How a nanobody's side chains suit an araC/xylS-type domain

The target is an HTH araC/xylS-type domain-containing protein from Paenibacillus.

Target sequence, numbered sequentially: MERQYRYFERIIAYMEGNYMKDLSLEQLCAEVSLSTTYVNHILKSCTHRTFIHVLNEIRIKKACEYLEDDRLKVREIAEKTGFRSSKYFIKIFKDMQGVTPGQYKR

Starting nanobody, also numbered sequentially: QVQLQESGGGLVQAGGSLRLSCAASGRTSYRYVMGWFRQAPGKEREFVTAIDPNDGYTNYADSVKGRFTISRDNAKNTAYLQMNSLKPEDTAVYYCAGAFPFLTSRGNYYDYWGQGTQVTVSS

This is the structural model for those sequences.
């Protein structure tokens, strides 16, 4: 229980420090020296979410922060937050926020 | 910046019910996980329940399962905690909390906190 929470904190800290990169579950597991099965178990137990879902949630949170700066364009924010394309970024953002990044800025 | 305001606390006899409300104000297009924590005097703050704004997934502490129900009204940006079959052990200050991006029982991931509302359950 206490060990699981310490691993969860390490997992989230690593994801928060590396969300902008092409981060894979394999890279995360190697960094924290845990199996894929155990990392998935920790994420499911602590957040009820998969690795990709948590990563996208972190990315969207950072995107919301970037959108407060009127000088950054949507394409730039997608790149800064690690999304492969603006199209995918806009889709995920709308799924999670209920509005597009452009509507969010207003 | 999100501000959270609890209401509905009070004194109730054991076996009774209360309904707490948590109204969120501020940036309305930003969706938060809304949850409840509680803290009895001299004890650490503990998780009670939370609800995901997107799919309605809920998580409950074992001590309140079957007695407490969390719900939300997205249009009003308000979460509710229906507390039934109250016990003296439920006596605490109840805090509404907001998190983004994910639902968790770990309080250190909650960014926004209300001022708390007292719930006192007498024998």
């Amino acid at each position: 229980m206490e060990r699981q929470y310490r691993y969860f904190e390490r997992i989230i800290a690593y994801m928060e420090g590396n969300y902008m990169k092409d981060l894979s579950l394999e890279q995360l597991c190697a960094e924290v020296s845990l199996s894929t099965t155990y990392v998935n178990h920790i994420l499911k137990s602590c957040t009820h979410r998969t690795f990709i879902h948590v990563l996208n949630e972190i990315r969207i949170k950072k995107a919301c922060e970037y959108l407060e700066d009127d000088r950054l364009k949507v394409r730039e924010i997608a790149e800064k937050t690690g999304f492969r394309s603006s199209k995918y970024f806009i889709k995920i953002f709308k799924d999670m926020q209920g509005v597009t990044p452009g509507q969010y800025k207003r | 910046q999100v501000q959270l305001q609890e209401s509905g606390g009070g004194l109730v006899q054991a076996g009774g019910s209360l309904r707490l409300s948590c109204a969120a104000s501020g940036r309305t297009s930003y969706r938060y996980v809304m949850g409840w924590f509680r803290q009895a005097p001299g004890k650490e703050r503990e998780f009670v329940t939370a609800i995901d704004p997107n799919d309605g997934y809920t998580n409950y502490a074992d001590s309140v399962k079957g007695r407490f129900t969390i719900s939300r009204d997205n249009a009003k940006n308000t979460a509710y905690l229906q507390m039934n079959s109250l016990k003296p052990e439920d006596t605490a200050v109840y805090y509404c909390a907001g998190a983004f991006p994910f639902l968790t029982s770990r309080g250190n991931y909650y960014d926004y906190w209300g001022q708390g509302t007292q719930v006192t359950v007498s024998s």

Every effect on binding reported here comes from a computed judgement of the interface, not an experiment, and the structures are computed models too.

Predict the consequence of isoleucine in place of Ser29, in the nanobody's CDR1, for target engagement. Prediction: probably no change in engagement, so the starting design remains the current lead. Ser29 rests against the target's Tyr104, and Ile29 finds no lasting contact. Elsewhere the binder's Tyr30 reaches the target's Gly98, while the binder's Asp55 swaps its salt bridge with Arg49 for a hydrogen bond to His48. These small gains and losses plausibly cancel.

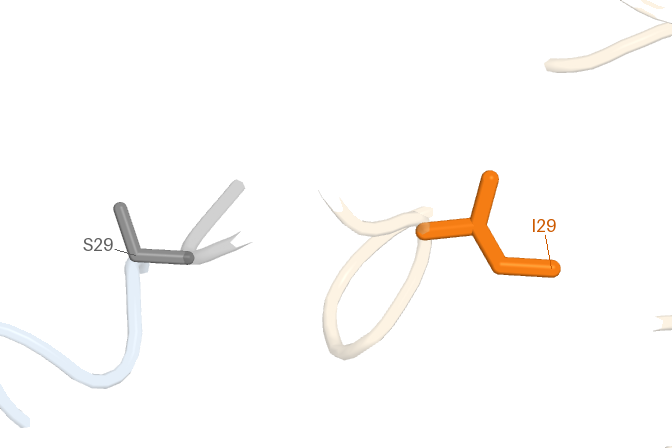
Serine (gray) and isoleucine (orange) at binder position 29, with the old binder laid onto the new pose and no target residue close enough to be drawn in blue. The close-ups each come from a single predicted structure, whose polar contacts are dashed; the text follows the consensus of the predictions, so the two can differ.

How would you characterise the impact of histidine in place of Tyr57, in CDR2, on the bound state? Prediction: the bound state is destabilised, and the starting design stays in the lead. Tyr57 lies against the target's His48. The mutant's model is too uncertain to show what His57 does instead. One likely reason is size: histidine's smaller ring has less surface to lay over His48.

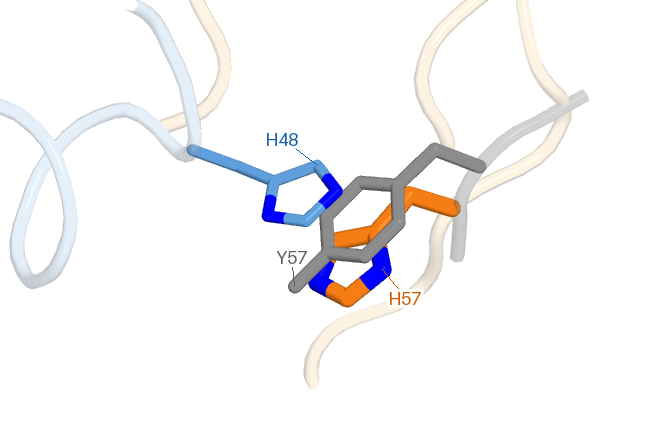
Histidine in place of Tyr57, with the target's His48.

Does proline in place of Arg27, in CDR1, weaken or strengthen binding to the target? Prediction: it weakens it severely, and the mutation is dropped. Arg27 forms a salt bridge with the target's Glu68 and lies along its Tyr104. No reliable placement emerges for Pro27. Proline carries no charge, so it cannot replace the salt bridge, which probably accounts for part of the loss.

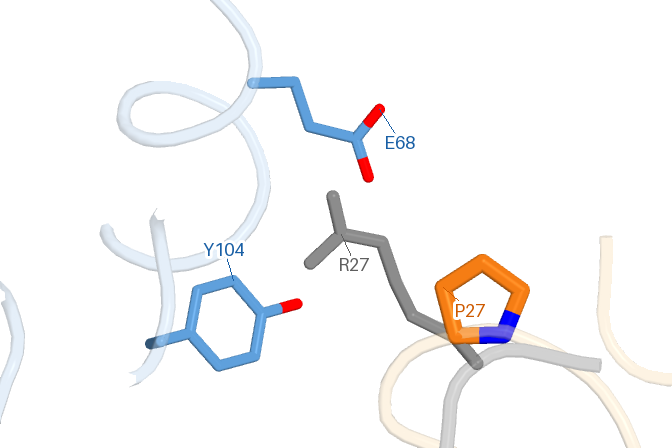
Proline in place of Arg27, laid onto the earlier design's pose, with the target's Glu68 and Tyr104.

Predict the consequence of glutamine in place of Asp55, in CDR2, for target engagement. Prediction: probably weaker engagement, so the current lead is unchanged. Asp55 pairs its negative charge with the target's positive Arg49. Gln55 is polar but neutral, so that charge pairing is presumably what the mutant misses. Its own contacts cannot be read with confidence from the model.

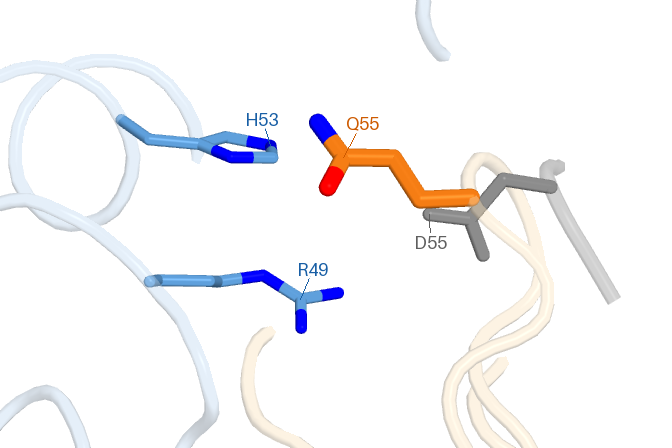
Glutamine in place of Asp55, with the target's Arg49 and His53.

How would you characterise the impact of tryptophan in place of Phe102, in CDR3, on the bound state? Prediction: the bound state is destabilised, and Phe102 is kept. Phe102 sits among the target's Phe8, Ile12, Thr47 and Val54, a mostly greasy set of neighbours. Tryptophan is greasy and aromatic too, but larger, so it may simply be too big for the space. The model gives no dependable position for it.

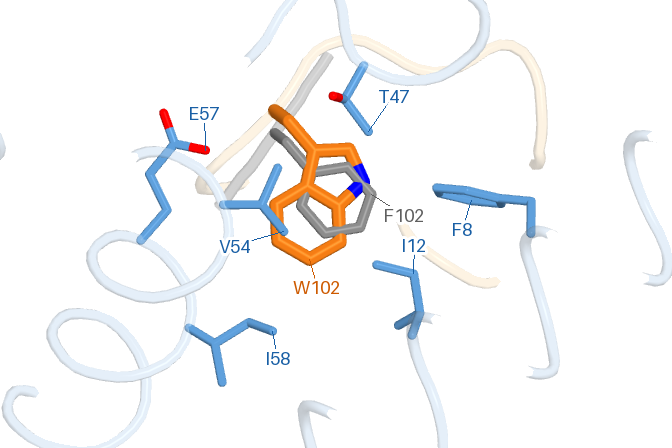
Tryptophan in place of Phe102, with the target's Phe8, Ile12, Thr47, Val54, Glu57 and Ile58.

Does tryptophan in place of Tyr109, also in CDR3, weaken or strengthen binding to the target? Prediction: it weakens it, and the starting design still leads. Tyr109 lies against the target's Phe8 and Ile12. Where Trp109 settles is unclear from the model. The extra bulk may be hard to accommodate here, though the contacts alone cannot confirm it.

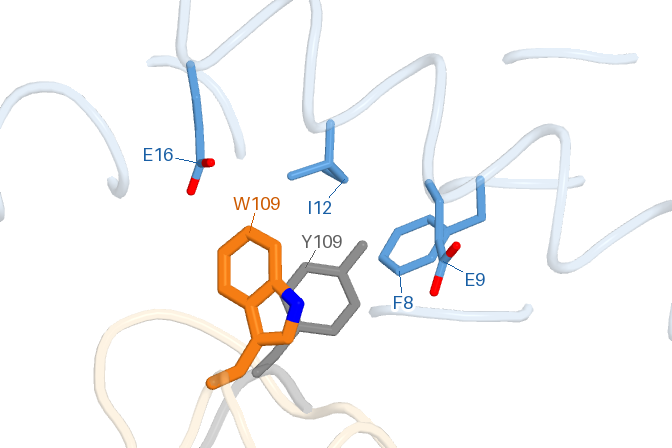
Tryptophan in place of Tyr109, with the target's Phe8, Glu9, Ile12 and Glu16.

Predict the consequence of valine in place of Phe102 for target engagement. Prediction: probably much weaker engagement, and the mutation is not carried forward. The phenylalanine being replaced touches the target's Phe8, Ile12, Thr47 and Val54. Valine is greasy as well, but small and without a ring, so it probably leaves much of that surface uncovered. The mutant has no trustworthy pose in which to check this.

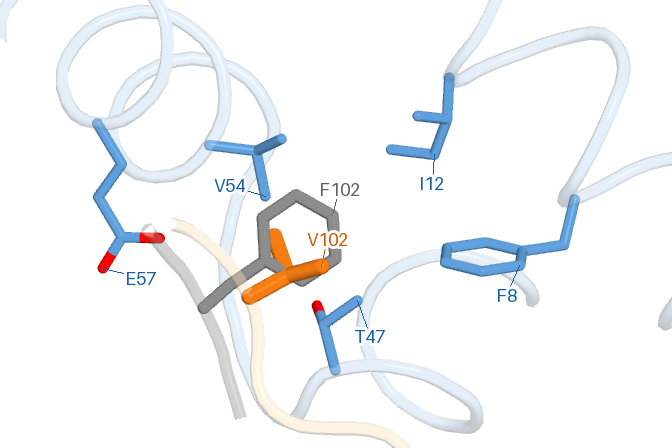
Valine in place of Phe102, with the target's Phe8, Ile12, Thr47, Val54 and Glu57.

How would you characterise the impact of aspartate in place of Tyr30, in CDR1, on the bound state? Prediction: the bound state is essentially unaltered, so the lead does not change. Tyr30 touches the target's Cys64, whereas Asp30 has no lasting contact. Nearby, the binder's Thr28 gains a hydrogen bond to Gln97 and its Arg31 gains one to the backbone of Asp95. Against that, the binder's Asp55 loses its salt bridge with Arg49 and Pro101 its contact with Ile58. The trade looks roughly even.

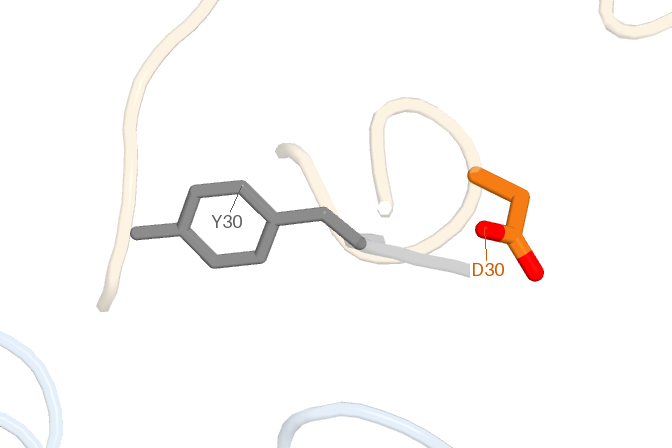
Aspartate in place of Tyr30, with the old binder laid onto the new pose and no target residue close enough to be drawn.

Does lysine in place of Asn54, in CDR2, weaken or strengthen binding to the target? Prediction: neither; it's steady, and the starting design remains the lead. Asn54 only grazes the target's Asp95 and Met96. Lys54 does more, forming a salt bridge with Glu57 and lying against Met96, but its positive charge also sits close to the target's Arg49. That repulsion may offset the new attraction.

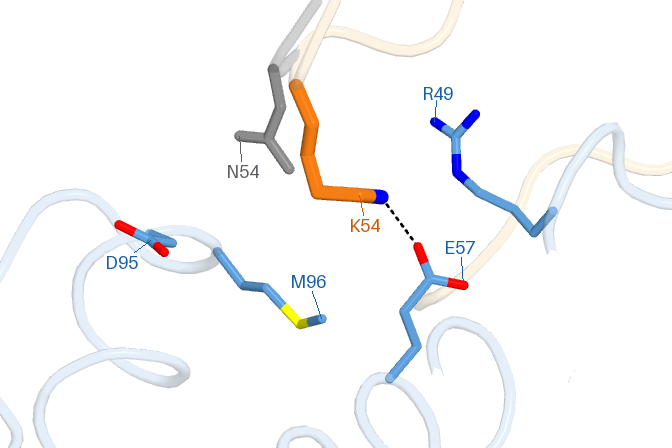
Lysine in place of Asn54, with the target's Arg49, Glu57, Asp95 and Met96.

Predict the consequence of tyrosine in place of Phe102 for target engagement. Prediction: probably no change in engagement, so phenylalanine stays. Tyr102 keeps the contacts with the target's Ile12, Thr47 and Val54, gives up Phe8, and adds Ile58 and a hydrogen bond to Glu16. The binder's Ser105 also gains a hydrogen bond to Tyr5, while its Pro101 loses Ile58. A ring of nearly the same size, still largely greasy, seems to serve about as well.

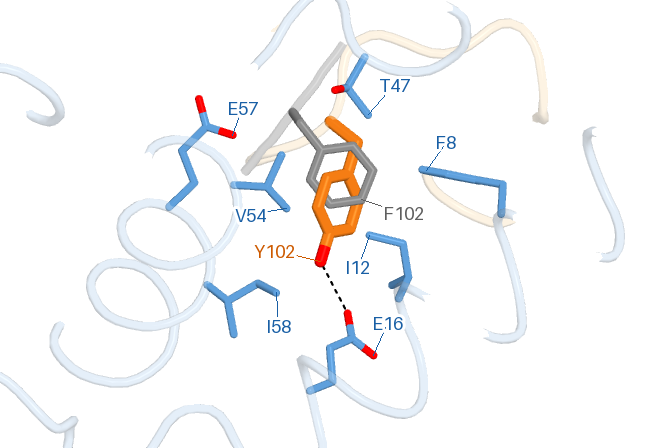
Tyrosine in place of Phe102, with the target's Phe8, Ile12, Glu16, Thr47, Val54, Glu57 and Ile58.

How would you characterise the impact of leucine in place of Pro101, in CDR3, on the bound state? Prediction: the bound state is stabilised, and this mutant becomes the current lead. Pro101 touches the target's Glu57 and Ile58; Leu101 keeps both and adds Lys61. Next door, the binder's Phe100 gains Cys64 but loses its backbone hydrogen bond to Lys61. Leucine's longer greasy side chain probably covers more of the target.

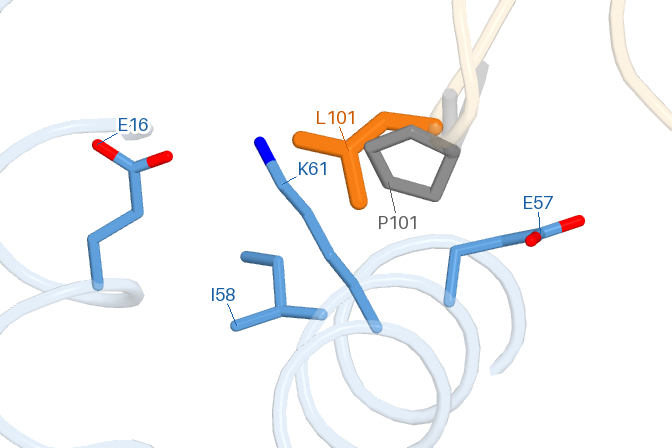
Leucine in place of Pro101, with the target's Glu16, Glu57, Ile58 and Lys61.

Does a pair of CDR3 mutations, glutamine in place of Phe100 and serine in place of Phe102, weaken or strengthen binding to the target? Prediction: it weakens it severely, and the leucine mutant stays in the lead. Phe100 touches the target's Ile60, Lys61, Cys64 and Gln97, and Phe102 its Phe8, Ile12, Thr47 and Val54. Neither replacement has a dependable pose. Trading two large greasy rings for polar groups likely costs much of this contact, but the pair does not show how the loss divides.

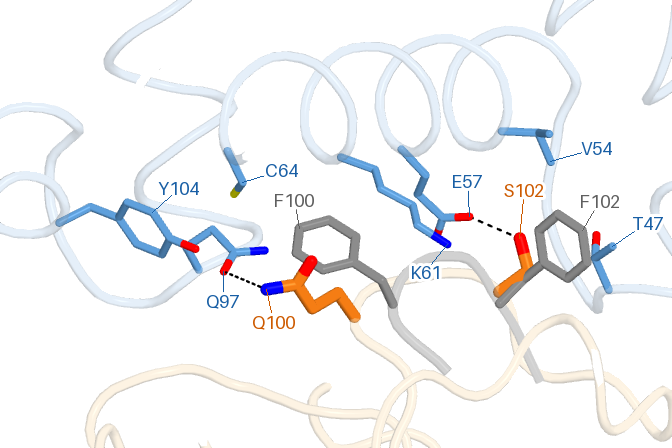
Glutamine in place of Phe100 and serine in place of Phe102, with the target's Thr47, Val54, Glu57, Lys61, Cys64, Gln97 and Tyr104.

Predict the consequence of two CDR2 mutations, tryptophan in place of Asp52 and threonine in place of Asn54, for target engagement. Prediction: probably much weaker engagement, so neither is carried forward. Asp52 forms a salt bridge with the target's Arg49, while Asn54 makes only slight contact with Asp95 and Met96. Neither new residue can be placed reliably. Tryptophan has no charge to offer Arg49, a likely part of the problem, though the two mutations are not separated.

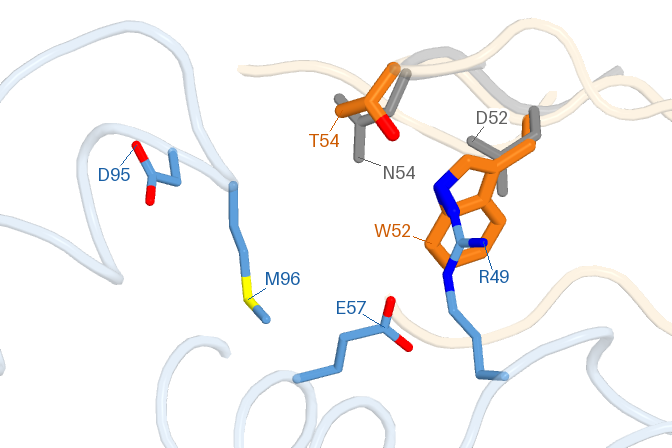
Tryptophan in place of Asp52 and threonine in place of Asn54, with the target's Arg49, Glu57, Asp95 and Met96.

How would you characterise the impact of leucine in place of Arg31, in CDR1, on the bound state? Prediction: the bound state is strongly destabilised, and Arg31 is retained. Arg31 lies against the target's Gln97, a contact Leu31 does not keep. Two hydrogen bonds do appear, from the binder's Tyr30 to Tyr104 and from its Tyr32 to Arg49. Greasy leucine is probably a poor partner for polar Gln97, but the listed contacts do not fully explain so large a drop.

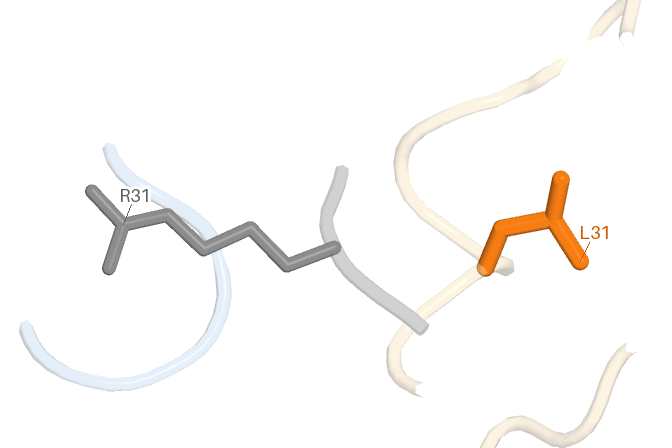
Leucine in place of Arg31, with the old binder laid onto the new pose and no target residue close enough to be drawn.

Does a pair of mutations, lysine in place of Arg31 in CDR1 and phenylalanine in place of Arg106 in CDR3, weaken or strengthen binding to the target? Prediction: it strengthens it, and the double mutant takes over as the current lead. Lys31 keeps the contact with the target's Gln97 and adds Gly98. Arg106 touches Tyr5 and forms a salt bridge with Glu9; Phe106 gives up that charge pair but touches Tyr5, Phe8 and Cys46. The binder's Asn108 gains a hydrogen bond to Tyr5, and its Phe100 loses Ile60. A greasy ring plausibly suits the aromatic neighbours of position 106, yet the credit cannot be split between the two mutations.

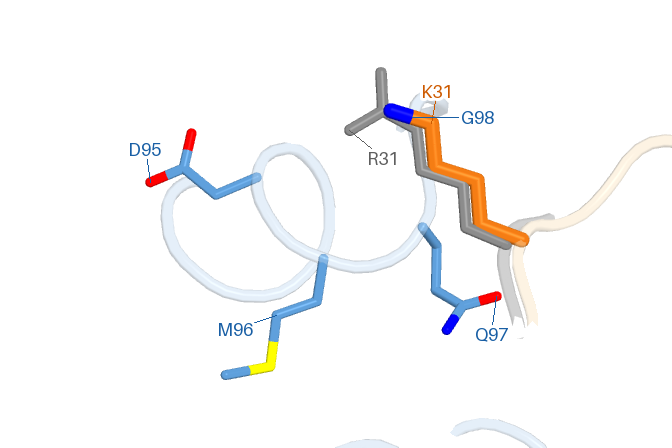
Lysine in place of Arg31, with the target's Asp95, Met96, Gln97 and Gly98.

Predict the consequence of arginine in place of Tyr30 for target engagement. Prediction: probably stronger engagement, and the mutant becomes the current lead. In the design being changed, Tyr30 touches the target's Tyr104. Arg30 instead forms a salt bridge with Glu57, hydrogen bonds to Gln97 and to the backbone of Met96, and a backbone-to-backbone hydrogen bond with Gln97. The binder's Phe100 regains Ile60, while its Lys31 loses Gln97. The new pairing of opposite charges is a likely source of the gain.

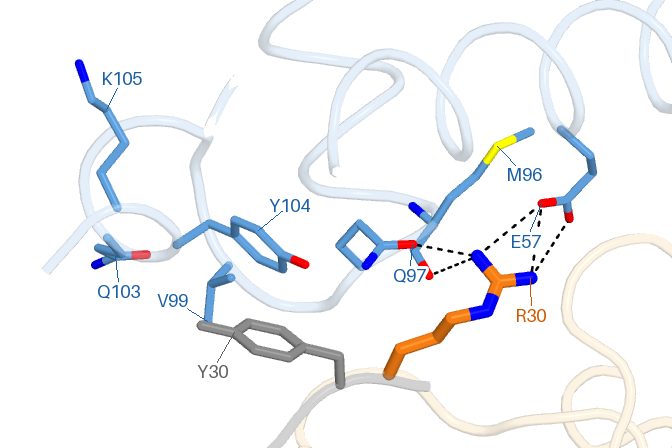
Arginine in place of Tyr30, with the target's Glu57, Met96, Gln97, Val99, Gln103, Tyr104 and Lys105.

How would you characterise the impact of asparagine in place of Asp55, in CDR2, together with tyrosine in place of Asn108, in CDR3, on the bound state? Prediction: the bound state is strongly destabilised, and both mutations are dropped. Asp55 hydrogen bonds to the target's His48 and forms a salt bridge with Arg49, which neutral Asn55 only grazes. Asn108 hydrogen bonds to Tyr5, but Tyr108 makes just a slight contact with Glu9. The binder's Thr104 also loses its hydrogen bond to the backbone of Cys46, and Phe106 its contact with Cys46. Losing the negative charge at position 55 probably hurts, though the share owed to each mutation is unknown.

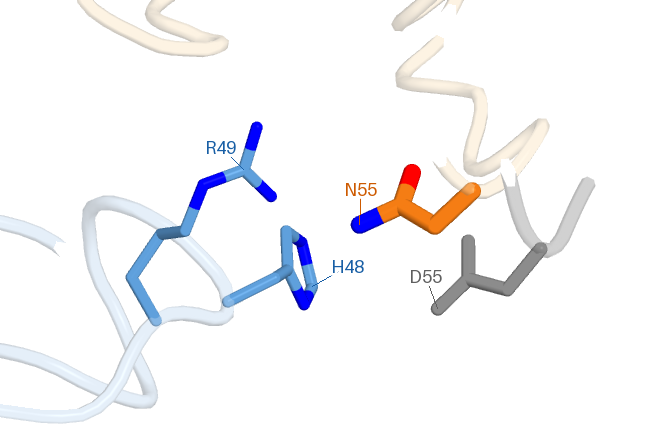
Asparagine in place of Asp55, with the target's His48 and Arg49.

Does phenylalanine in place of Leu103, in CDR3, weaken or strengthen binding to the target? Prediction: it strengthens it, and this mutant becomes the current lead. Leu103 only skims the target's Cys46 and Thr47. Phe103 lies against His48 and shares a backbone-to-backbone hydrogen bond with Thr47. There are costs: the binder's Arg30 loses its hydrogen bond to the backbone of Met96, Asp55 its salt bridge with Arg49, and Thr104 its hydrogen bond to the backbone of Cys46. An aromatic ring beside His48 probably outweighs them.

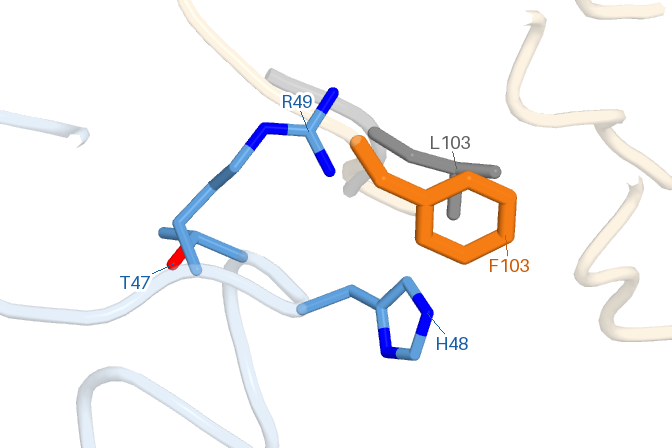
Phenylalanine in place of Leu103, with the target's Thr47, His48 and Arg49.

This last mutant is the best design overall, predicted to be far better than the start. It carries arginine at 30, lysine at 31, leucine at 101 and phenylalanine at 103 and 106.

Final nanobody sequence: QVQLQESGGGLVQAGGSLRLSCAASGRTSRKYVMGWFRQAPGKEREFVTAIDPNDGYTNYADSVKGRFTISRDNAKNTAYLQMNSLKPEDTAVYYCAGAFLFFTSFGNYYDYWGQGTQVTVSS

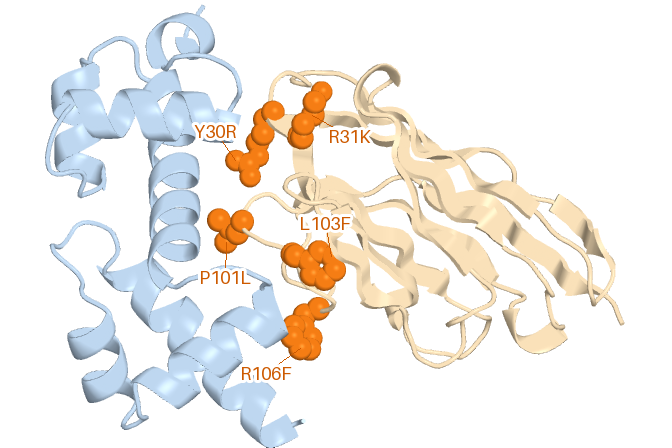
The whole final complex, with the target in pale blue, the binder in pale orange and the side chains that differ from the start as orange spheres.

What, then, does this target want from a binder? The predictions favor a greasy, aromatic CDR3. Position 102 wants a ring of middling size among the target's Phe8, Ile12, Thr47 and Val54: phenylalanine and tyrosine do equally well, tryptophan is worse and valine much worse. Tyrosine is preferred to tryptophan at 109, leucine to proline at 101, and phenylalanine to leucine at 103. Phenylalanine at 100 and 106 looks favorable too, but each was changed only alongside another mutation.

Around this core, the predictions favor matched charges. In CDR1, arginine at 27 faces the target's Glu68, although the final model shows it bonded to Tyr104 instead, and arginine at 30 meets Glu57. Position 31 tolerates lysine, at least beside phenylalanine at 106, but not leucine. In CDR2, aspartate at 52 and 55 suits the neighbourhood of Arg49 and His48, though the evidence at 52 comes from a double mutant. Tyrosine at 57 covers His48 better than histidine does.

The predictions advise against neutral side chains at 55, proline at 27, and either oversized or undersized side chains at 102. They also suggest that a new contact is not automatically a gain: lysine at 54 finds a partner in Glu57 but also sits near the like-charged Arg49, and comes out level.